# Mutations in a nanobody modelled against an iron-containing alcohol dehydrogenase

The starting design is a 117-residue nanobody (VHH), modelled on a helical surface of an iron-containing alcohol dehydrogenase from Lachnospiraceae. All structures are computed rather than measured, as is every verdict on whether a mutation helps or harms binding. Residues are numbered sequentially along each chain, not by an antibody scheme.

Target sequence: MGYSLSVLTNRNQGIKAPIASESFYPQYAIVDPTLTWSMPADLTASAGIDVLSHAVEGYWSRLHQPICDVLAVYAAKLVLTNIRTVYKDPNNQAAREKMAAASLIAGLAFGQPKTTASHACSFPLTNLYHIPHGEACGLTLDFFIRLNGTKDFRTRELTSQLGFYDYEQFADAVQRLKRDLHLRTNLTDLHINEEKKEELIRLSHHANLKNNPVEVTDEDLRRLYDGLCD

Starting nanobody: QVQLQESGGGLVQAGGSLRLSCAASGSDLSLYINGWYRQAPGKQRELVAVIIAGLTLYADSVKGRFTISRDNAKNTVYLQMDSLRPEDTAVYYCNAYRGGPKIYNYWGQGTQVTVSS

Predicted structure:
Amino acid sequence: MGYSLSVLTNRNQGIKAPIASESFYPQYAIVDPTLTWSMPADLTASAGIDVLSHAVEGYWSRLHQPICDVLAVYAAKLVLTNIRTVYKDPNNQAAREKMAAASLIAGLAFGQPKTTASHACSFPLTNLYHIPHGEACGLTLDFFIRLNGTKDFRTRELTSQLGFYDYEQFADAVQRLKRDLHLRTNLTDLHINEEKKEELIRLSHHANLKNNPVEVTDEDLRRLYDGLCD
Amino acid sequence: QVQLQESGGGLVQAGGSLRLSCAASGSDLSLYINGWYRQAPGKQRELVAVIIAGLTLYADSVKGRFTISRDNAKNTVYLQMDSLRPEDTAVYYCNAYRGGPKIYNYWGQGTQVTVSS
């Protein structure tokens, strides 16, 4: 049994009304009713940034697939346009339905962790410093948007499809989003010394790093962690 | 196991219409992301349309001309193709996909669509 599928089956009746009312965006239509009303707690800042990170990484991953590419753009757009609204007003039903749609897409489409550098870096951050998973992925995401954007056509293609002028604007938008959601943007309060920084670099060499479209060197990781820890 | 059977292909003049059907057995299509793909001779298979929980998405090349829909009672996915062009000529494949810790990816045998000028 797929784990996301049992959730859909259990909630089908409770969500039918939102589906009937969702002709609002013909090309983005209809949220599956089994996911919306019972998942507002899963639409926190950390969970939403997690969906965004998985969609972005899934698009630029060396293991990308055409159907997942289309859904990644759509899910990322839903998060970028609705997460602040849900964060400020958890009772906004329209925004919650759109965030629930993004979560449904992530659960059904972004199978087996084909994530890349941001996810690879998240493991030591979560394991050593107890940063929640989605927040840890988001912490490094804007760095890898910039790194991949310099050399990877798919990263630039994603940027354009999301409505940004270039990858720097996209990276800046992600950084602003983290601040608006009161998510961590650096590691300076943890007082990570050079020895601990080298440990983060070493442990970031997770298998998922190989899925990144641009080779990630120790120099790149050092630059990342220098920027976060200073 | 999900089995998918496409039908409704054929020969049609440019500007004409066809409706493709994809009947499923062995599982409920609503549990999957359903898609239509096409493959022209010598080309790679490309995604044309997707339906997931009532959400529909289209390739730019067919947007406004093609409509994907699903009839849950008949466990069937449709592709309505209007204003057909010669470049729409291809074998069309129905797909049922679900990702997660385990991937489920089922394909039909395909149905030929030929659009003459």
């Amino acid at each position: 049994m797929g784990y996301s599928l049992s959730v859909l089956t259990n909630r089908n009746q409770g969500i039918k009304a939102p589906i009937a009312s969702e002709s609002f965006y013909p090309q983005y239509a209809i949220v599956d009713p089994t996911l919306t009303w019972s998942m507002p707690a899963d639409l926190t800042a950390s969970a939403g940034i997690d969906v965004l990170s998985h969609a972005v990484e899934g698009y630029w991953s060396r293991l990308h697939q055409p159907i997942c590419d289309v859904l990644a753009v759509y899910a990322a757009k839903l998060v970028l346009t609705n997460i602040r609204t849900v964060y400020k007003d958890p009772n906004n039903q329209a925004a919650r339905e759109k965030m629930a749609a993004a979560s449904l897409i992530a659960g059904l489409a972004f199978g087996q962790p084909k994530t890349t550098a941001s996810h690879a870096c998240s493991f030591p951050l979560t394991n050593l410093y107890h940063i929640p998973h989605g927040e840890a992925c988001g912490l490094t995401l804007d760095f890898f948007i910039r790194l991949n954007g310099t050399k990877d056509f798919r990263t630039r293609e994603l940027t354009s499809q999301l409505g940004f002028y270039d990858y720097e604007q996209f990276a800046d938008a992600v950084q602003r989003l983290k601040r608006d959601l009161h998510l961590r943007t650096n590691l300076t309060d943890l007082h990570i010394n050079e020895e601990k920084k080298e440990e983060l670099i070493r442990l970031s060499h997770h298998a998922n790093l190989k899925n990144n479209p641009v080779e990630v060197t120790d120099e790149d990781l050092r630059r990342l962690y220098d920027g976060l820890c200073d | 196991q999900v089995q998918l059977q496409e039908s409704g292909g054929g020969l049609v003049q440019a500007g004409g219409s066809l409706r493709l059907s994809c009947a499923a057995s062995g599982s409920d299509l609503s549990l999957y992301i359903n898609g239509w793909y096409r493959q022209a001779p010598g080309k790679q298979r490309e995604l044309v349309a997707v339906i997931i929980a009532g959400l529909t998405l289209y390739a730019d090349s067919v947007k406004g001309r093609f409509t994907i829909s699903r009839d849950n009672a008949k466990n069937t996915v449709y592709l309505q193709m209007d204003s057909l062009r010669p470049e729409d000529t291809a074998v069309y494949y129905c797909n049922a996909y679900r990702g997660g810790p385990k991937i489920y990816n089922y394909w039909g045998q395909g149905t030929q669509v030929t659009v003459s000028s």

The interface is largely hydrophobic. Binder I33 in CDR1 rests against target I67, L71, L108 and A109, and framework L47 meets target V70. In CDR2, V50, I52 and L57 cover target I67, L71 and Y74, respectively. In CDR3, Y97 lies against target I67 and C68, while G99 forms a main-chain hydrogen bond with target L108. This design is the first lead, and each new design is built on the current lead.

## 1. R98->F

Binder R98, in CDR3, only grazes target L108. The predicted effect of R98->F is a sharp reduction in binding. No reliable placement emerges for the variant, so contacts cannot explain the loss, and the mutation is dropped.

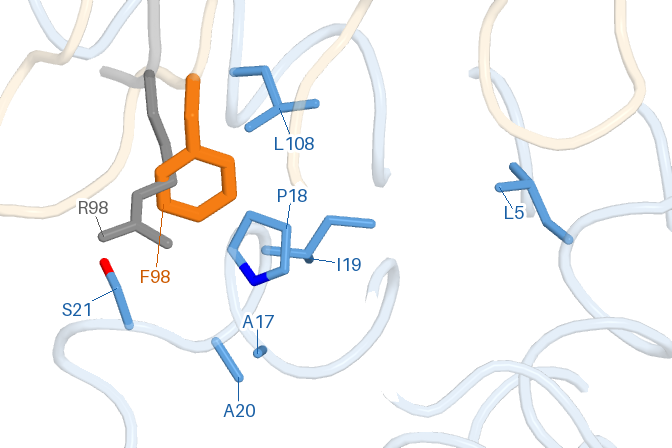
R98->F near target A20 and L108, with the old side chain gray, the new one orange and target residues blue. In every panel, a dashed line is a polar contact in that particular model; the text goes by what most predictions agree on, which may be fewer bonds.

## 2. P101->G

Binder P101, also in CDR3, makes no lasting contact with the target. According to the prediction, P101->G binds about as well as the current lead. The nanobody moves somewhat and glycine likewise finds no partner, suggesting that proline's rigidity matters little here. Proline stays.

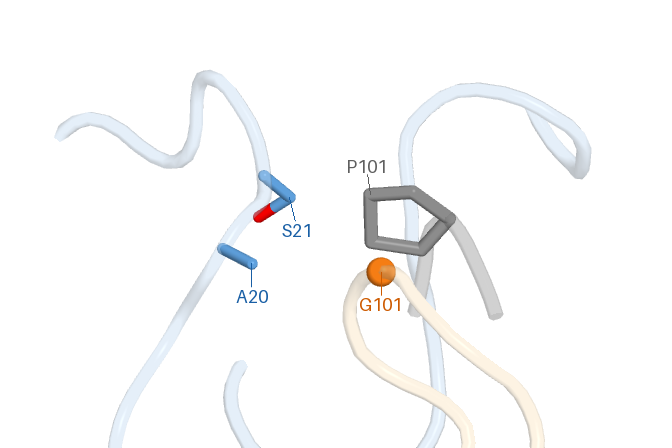
P101->G near target A20 and S21, with the old binder overlaid on the new pose.

## 3. N95->T

Binder N95, at the base of CDR3, brushes target I67. Once N95->T is made, the modelled interaction is greatly strengthened, and this design becomes the lead. Threonine touches I67 just as lightly, but the nanobody resettles: its Y37 now meets target P66, and its N105 hydrogen-bonds to target Q65. The benefit is probably indirect, perhaps because β-branched threonine suits the strand supporting the loop.

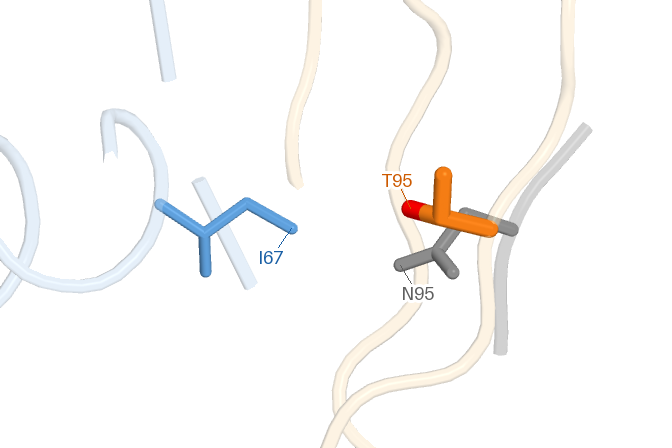
N95->T beside target I67.

## 4. G54->D

Binder G54, in CDR2, has no persistent partner on the target. Owing to G54->D, the predicted complex weakens. The nanobody shifts and aspartate forms a main-chain hydrogen bond with target L8, so the local contacts do not account for the decline. The lead is unchanged.

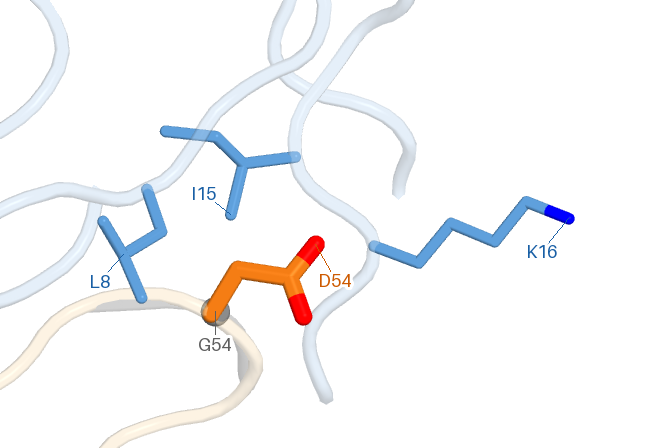
G54->D near target L8, I15 and K16, with the old binder overlaid on the new pose.

## 5. G54->S

The same unengaged glycine now becomes serine. G54->S reduces predicted binding greatly and is discarded. Serine skims target G14 and I15, while the nanobody moves so that its Y37 loses target P66 and its L47 loses P66 and I67. Those lost framework contacts are the likely cost.

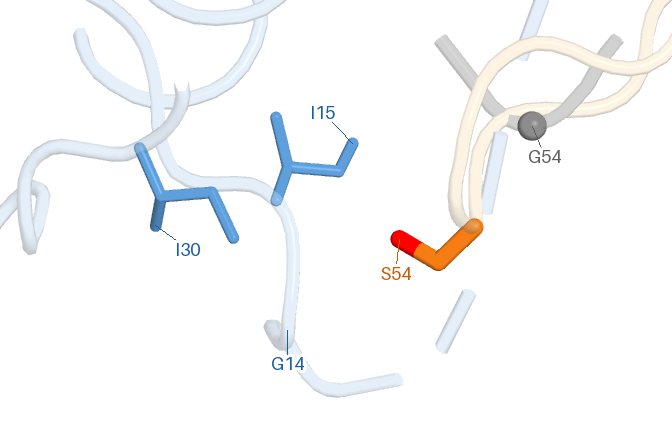
G54->S near target G14, I15 and I30.

## 6. L55->F/Y58->E/I103->Y

In CDR2, binder L55 lies against target Y74 and Y58 has no regular contact; in CDR3, I103 meets target P113 and K114. The triple variant is predicted to bind far worse than the current lead and is set aside. It cannot be placed with confidence. Enlarging two contacting side chains may crowd the interface, but no single mutation can be blamed.

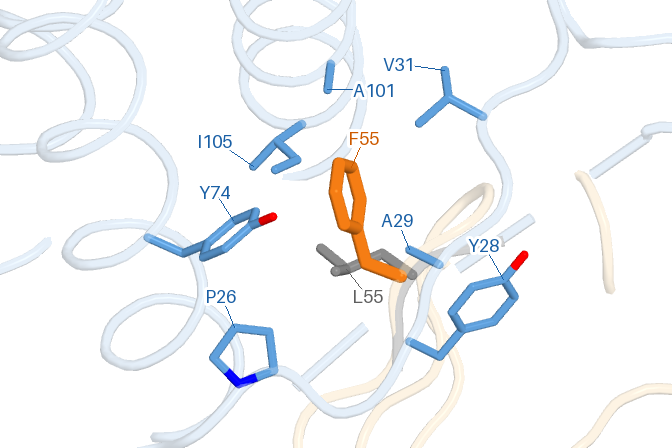
L55->F near target Y74 and I105, with the variant overlaid on the earlier design's pose.

## 7. L57->F

In the current lead, binder L57 of CDR2 rests on target V70. With L57->F, the computed interaction is strengthened, and the mutation is carried forward. Phenylalanine spans target L5, V70, L71 and Y74, and its broad nonpolar ring probably covers this patch better than leucine can. The adjusted pose also brings binder L47 against target Y3 and Y58 against target S6, while binder D60 hydrogen-bonds to target S4.

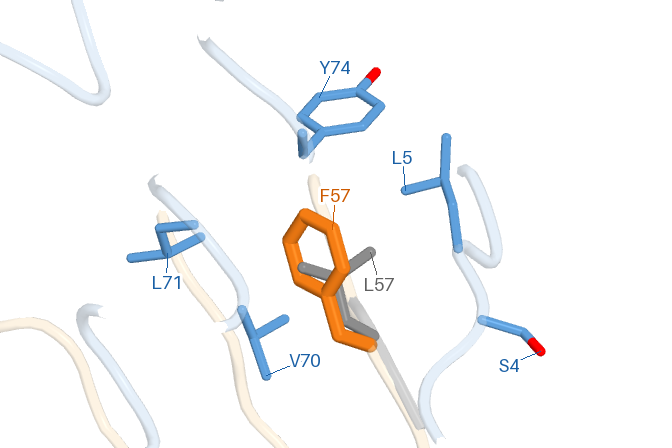
L57->F among target L5, V70, L71 and Y74, with the old binder overlaid on the new pose.

## 8. L29->I/I52->V/G54->D

Binder L29, in CDR1, is not in steady contact; I52 leans on target I105 and L108, and G54 now grazes target L8. Owing to L29->I/I52->V/G54->D, the predicted complex strengthens, and all three mutations enter the lead.

Neither I29 nor D54 holds a contact, and V52 only brushes target L71 and L108. As the nanobody moves, its L47 leaves target Y3 and its T56 loses hydrogen bonds to target S6. The contacts do not explain the gain, and no one mutation can take credit. G54->D was unfavorable alone in design 4, so its effect may depend on the surrounding sequence.

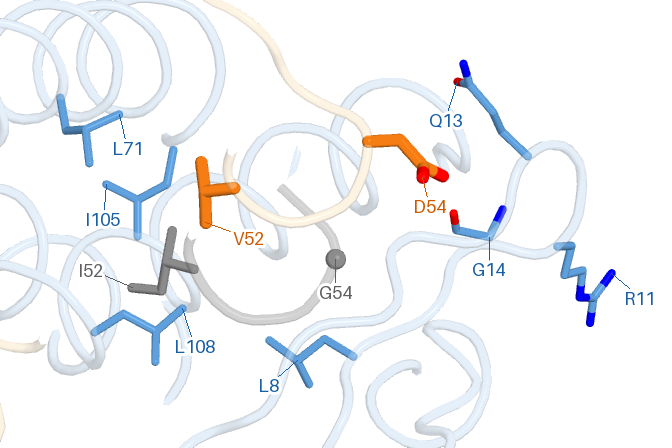
I52->V and G54->D near target L8, L71, I105 and L108.

## 9. D28->Y/R98->T/Y104->H

Binder D28, in CDR1, has no steady partner, R98 lightly touches target A20 and L108, and CDR3's Y104 hydrogen-bonds to target E22. Together the mutations reduce predicted binding, and none is kept. The nanobody docks differently, with none of the new residues engaged. Losing the bond to E22 may contribute, though that effect is not isolated.

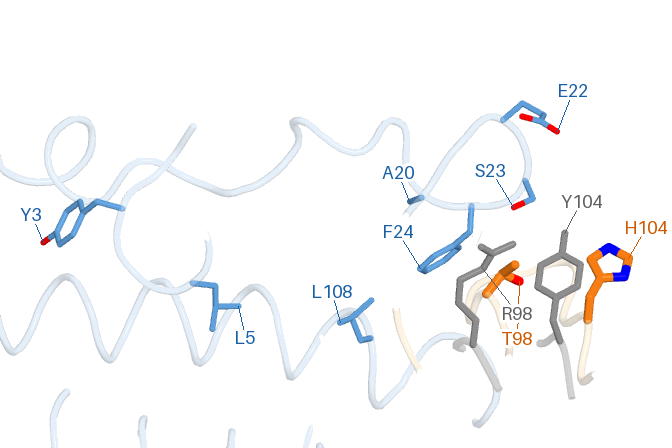
R98->T and Y104->H near target A20, E22 and L108.

## 10. F57->Y

Binder F57 covers target V70, L71 and Y74. According to the prediction, F57->Y binds far worse than the current lead. Tyrosine retains only V70, which binder L47 now also reaches. The added hydroxyl is probably hard to accommodate on this nonpolar patch, drawing the ring away from L71 and Y74. Phenylalanine stays.

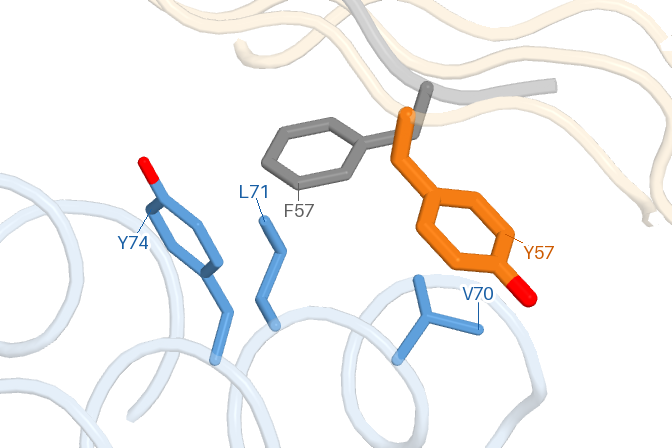
F57->Y beside target V70, L71 and Y74.

## 11. Y97->F

Binder Y97 lies against target Q65, I67 and A109 and hydrogen-bonds to the A109 main chain. Once Y97->F is made, the modelled interaction is severely undermined. Phenylalanine meets target Q65, I67 and C68, but the hydrogen bond is gone. The nanobody also slips, parting its V50 from target I67 and its L55 from target Y74. The hydroxyl appears to anchor the pose, and tyrosine is retained.

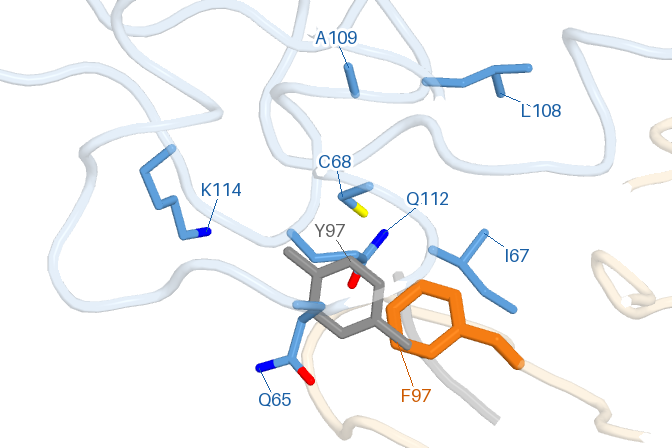
Y97->F among target Q65, I67, C68 and A109.

## 12. S30->V/L31->I/V52->T

In CDR1, binder S30 has no lasting contact and L31 skims target P18 and L108; V52 skims target L71 and L108. With these three mutations, the predicted complex weakens greatly, so the lead stands. No dependable pose is found. Threonine's hydroxyl may be unwelcome beside the target leucines, but the CDR1 changes could equally be responsible.

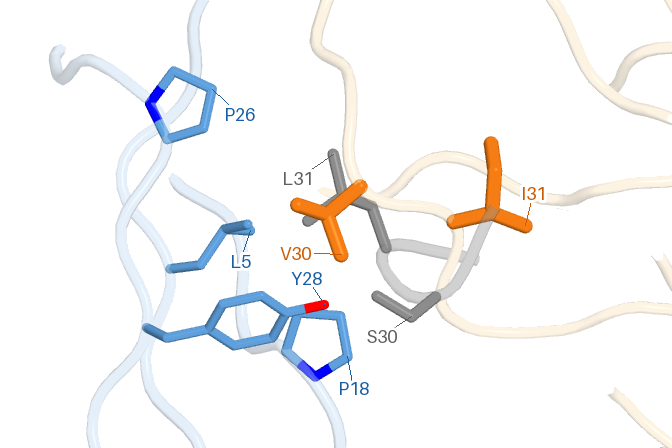
S30->V and L31->I near target L5, P18 and P26, with the variant overlaid on the earlier design's pose.

## 13. V50->M

Binder V50 sits against target I67. V50->M cuts predicted binding sharply and is rejected. The variant has no trustworthy placement to inspect, but a plausible reason is that the longer methionine does not fit where compact valine does.

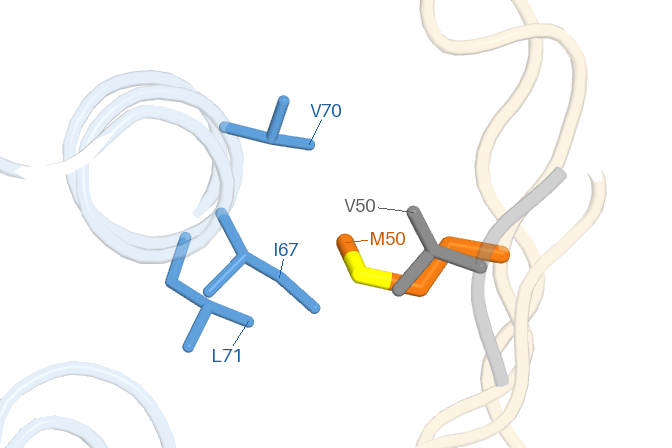
V50->M near target I67, V70 and L71.

## 14. R98->F

The mutation of design 1 returns on the current lead, where binder R98 grazes target A20 and L108. This time the variant is predicted to bind about as well as the lead, and arginine stays.

Phenylalanine settles against target L108 and the nanobody moves. Binder I103 gains target Q112 and Y104 gains target A20, while the Y97 hydrogen bond switches from the main chain of A109 to that of Q112. Binder I33, however, loses target L71 and A109. Gains and losses seem to cancel, and the contrast with design 1 suggests that the outcome depends on the rest of the binder.

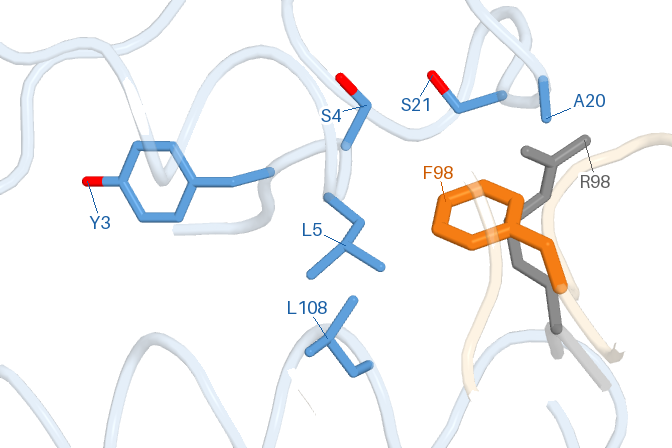
R98->F near target L5, A20 and L108.

## 15. L31->F/G35->E/P101->L

Binder L31 lightly touches target P18 and L108, G35 of CDR1 brushes target I67, and P101 now brushes target A20 and P113. Once L31->F/G35->E/P101->L is made, the computed interaction is badly undermined, and the lead stands. The nanobody moves to another surface, where F31 meets target Y165, E35 forms a salt bridge with target R176, and L101 is unengaged. A charge beside hydrophobic I67 could disfavor the original site, although the mutations are not separated.

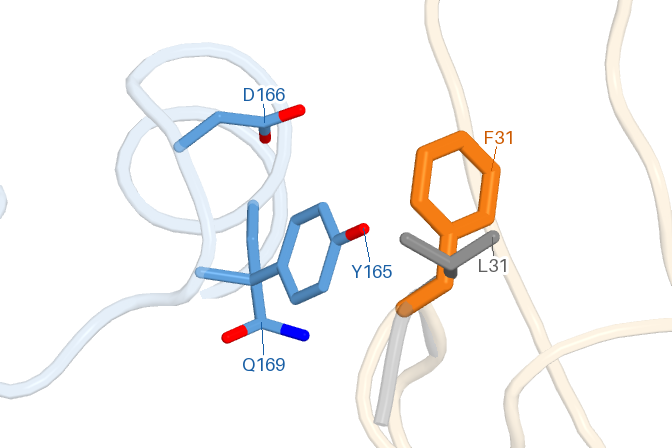
L31->F near target Y165, D166 and Q169, with the old binder overlaid on the new pose.

## The final design and what the target favors

The best design overall is design 8, which carries L29->I/I52->V/G54->D/L57->F/N95->T. It is predicted to bind far better than the start, with a confidently modelled interface.

Final nanobody: QVQLQESGGGLVQAGGSLRLSCAASGSDISLYINGWYRQAPGKQRELVAVIVADLTFYADSVKGRFTISRDNAKNTVYLQMDSLRPEDTAVYYCTAYRGGPKIYNYWGQGTQVTVSS

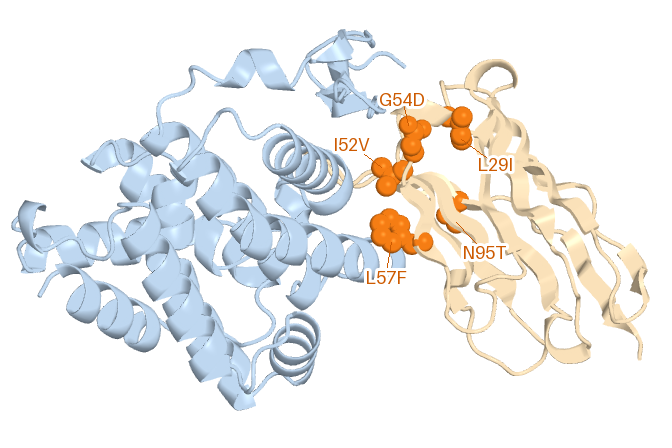
The final complex, with the target pale blue, the binder pale orange and side chains that differ from the start as orange spheres.

The predictions favor close nonpolar coverage of target P66, I67, V70, L71, Y74, L108 and A109, supplied by binder I33, Y37, L47, V50, L55, F57 and Y97. Position 57 does best with phenylalanine, position 50 prefers compact valine to methionine, and position 95 prefers threonine to asparagine, apparently through its effect on the pose.

CDR3 adds the polar anchors. Position 97 favors tyrosine, whose hydroxyl can reach the target main chain, and G99 bonds to the main chain of target L108. At the edge, binder K102 and Y104 engage target E22 and I103 meets target P113, though none of these three is tested alone.

The predictions argue against adding a hydroxyl at 57, removing it at 97, or lengthening 50, and they call for caution with charge near target I67. Changes at 54 and 98 need judging afresh on each background, since a new local contact can come at the expense of the central hydrophobic patch.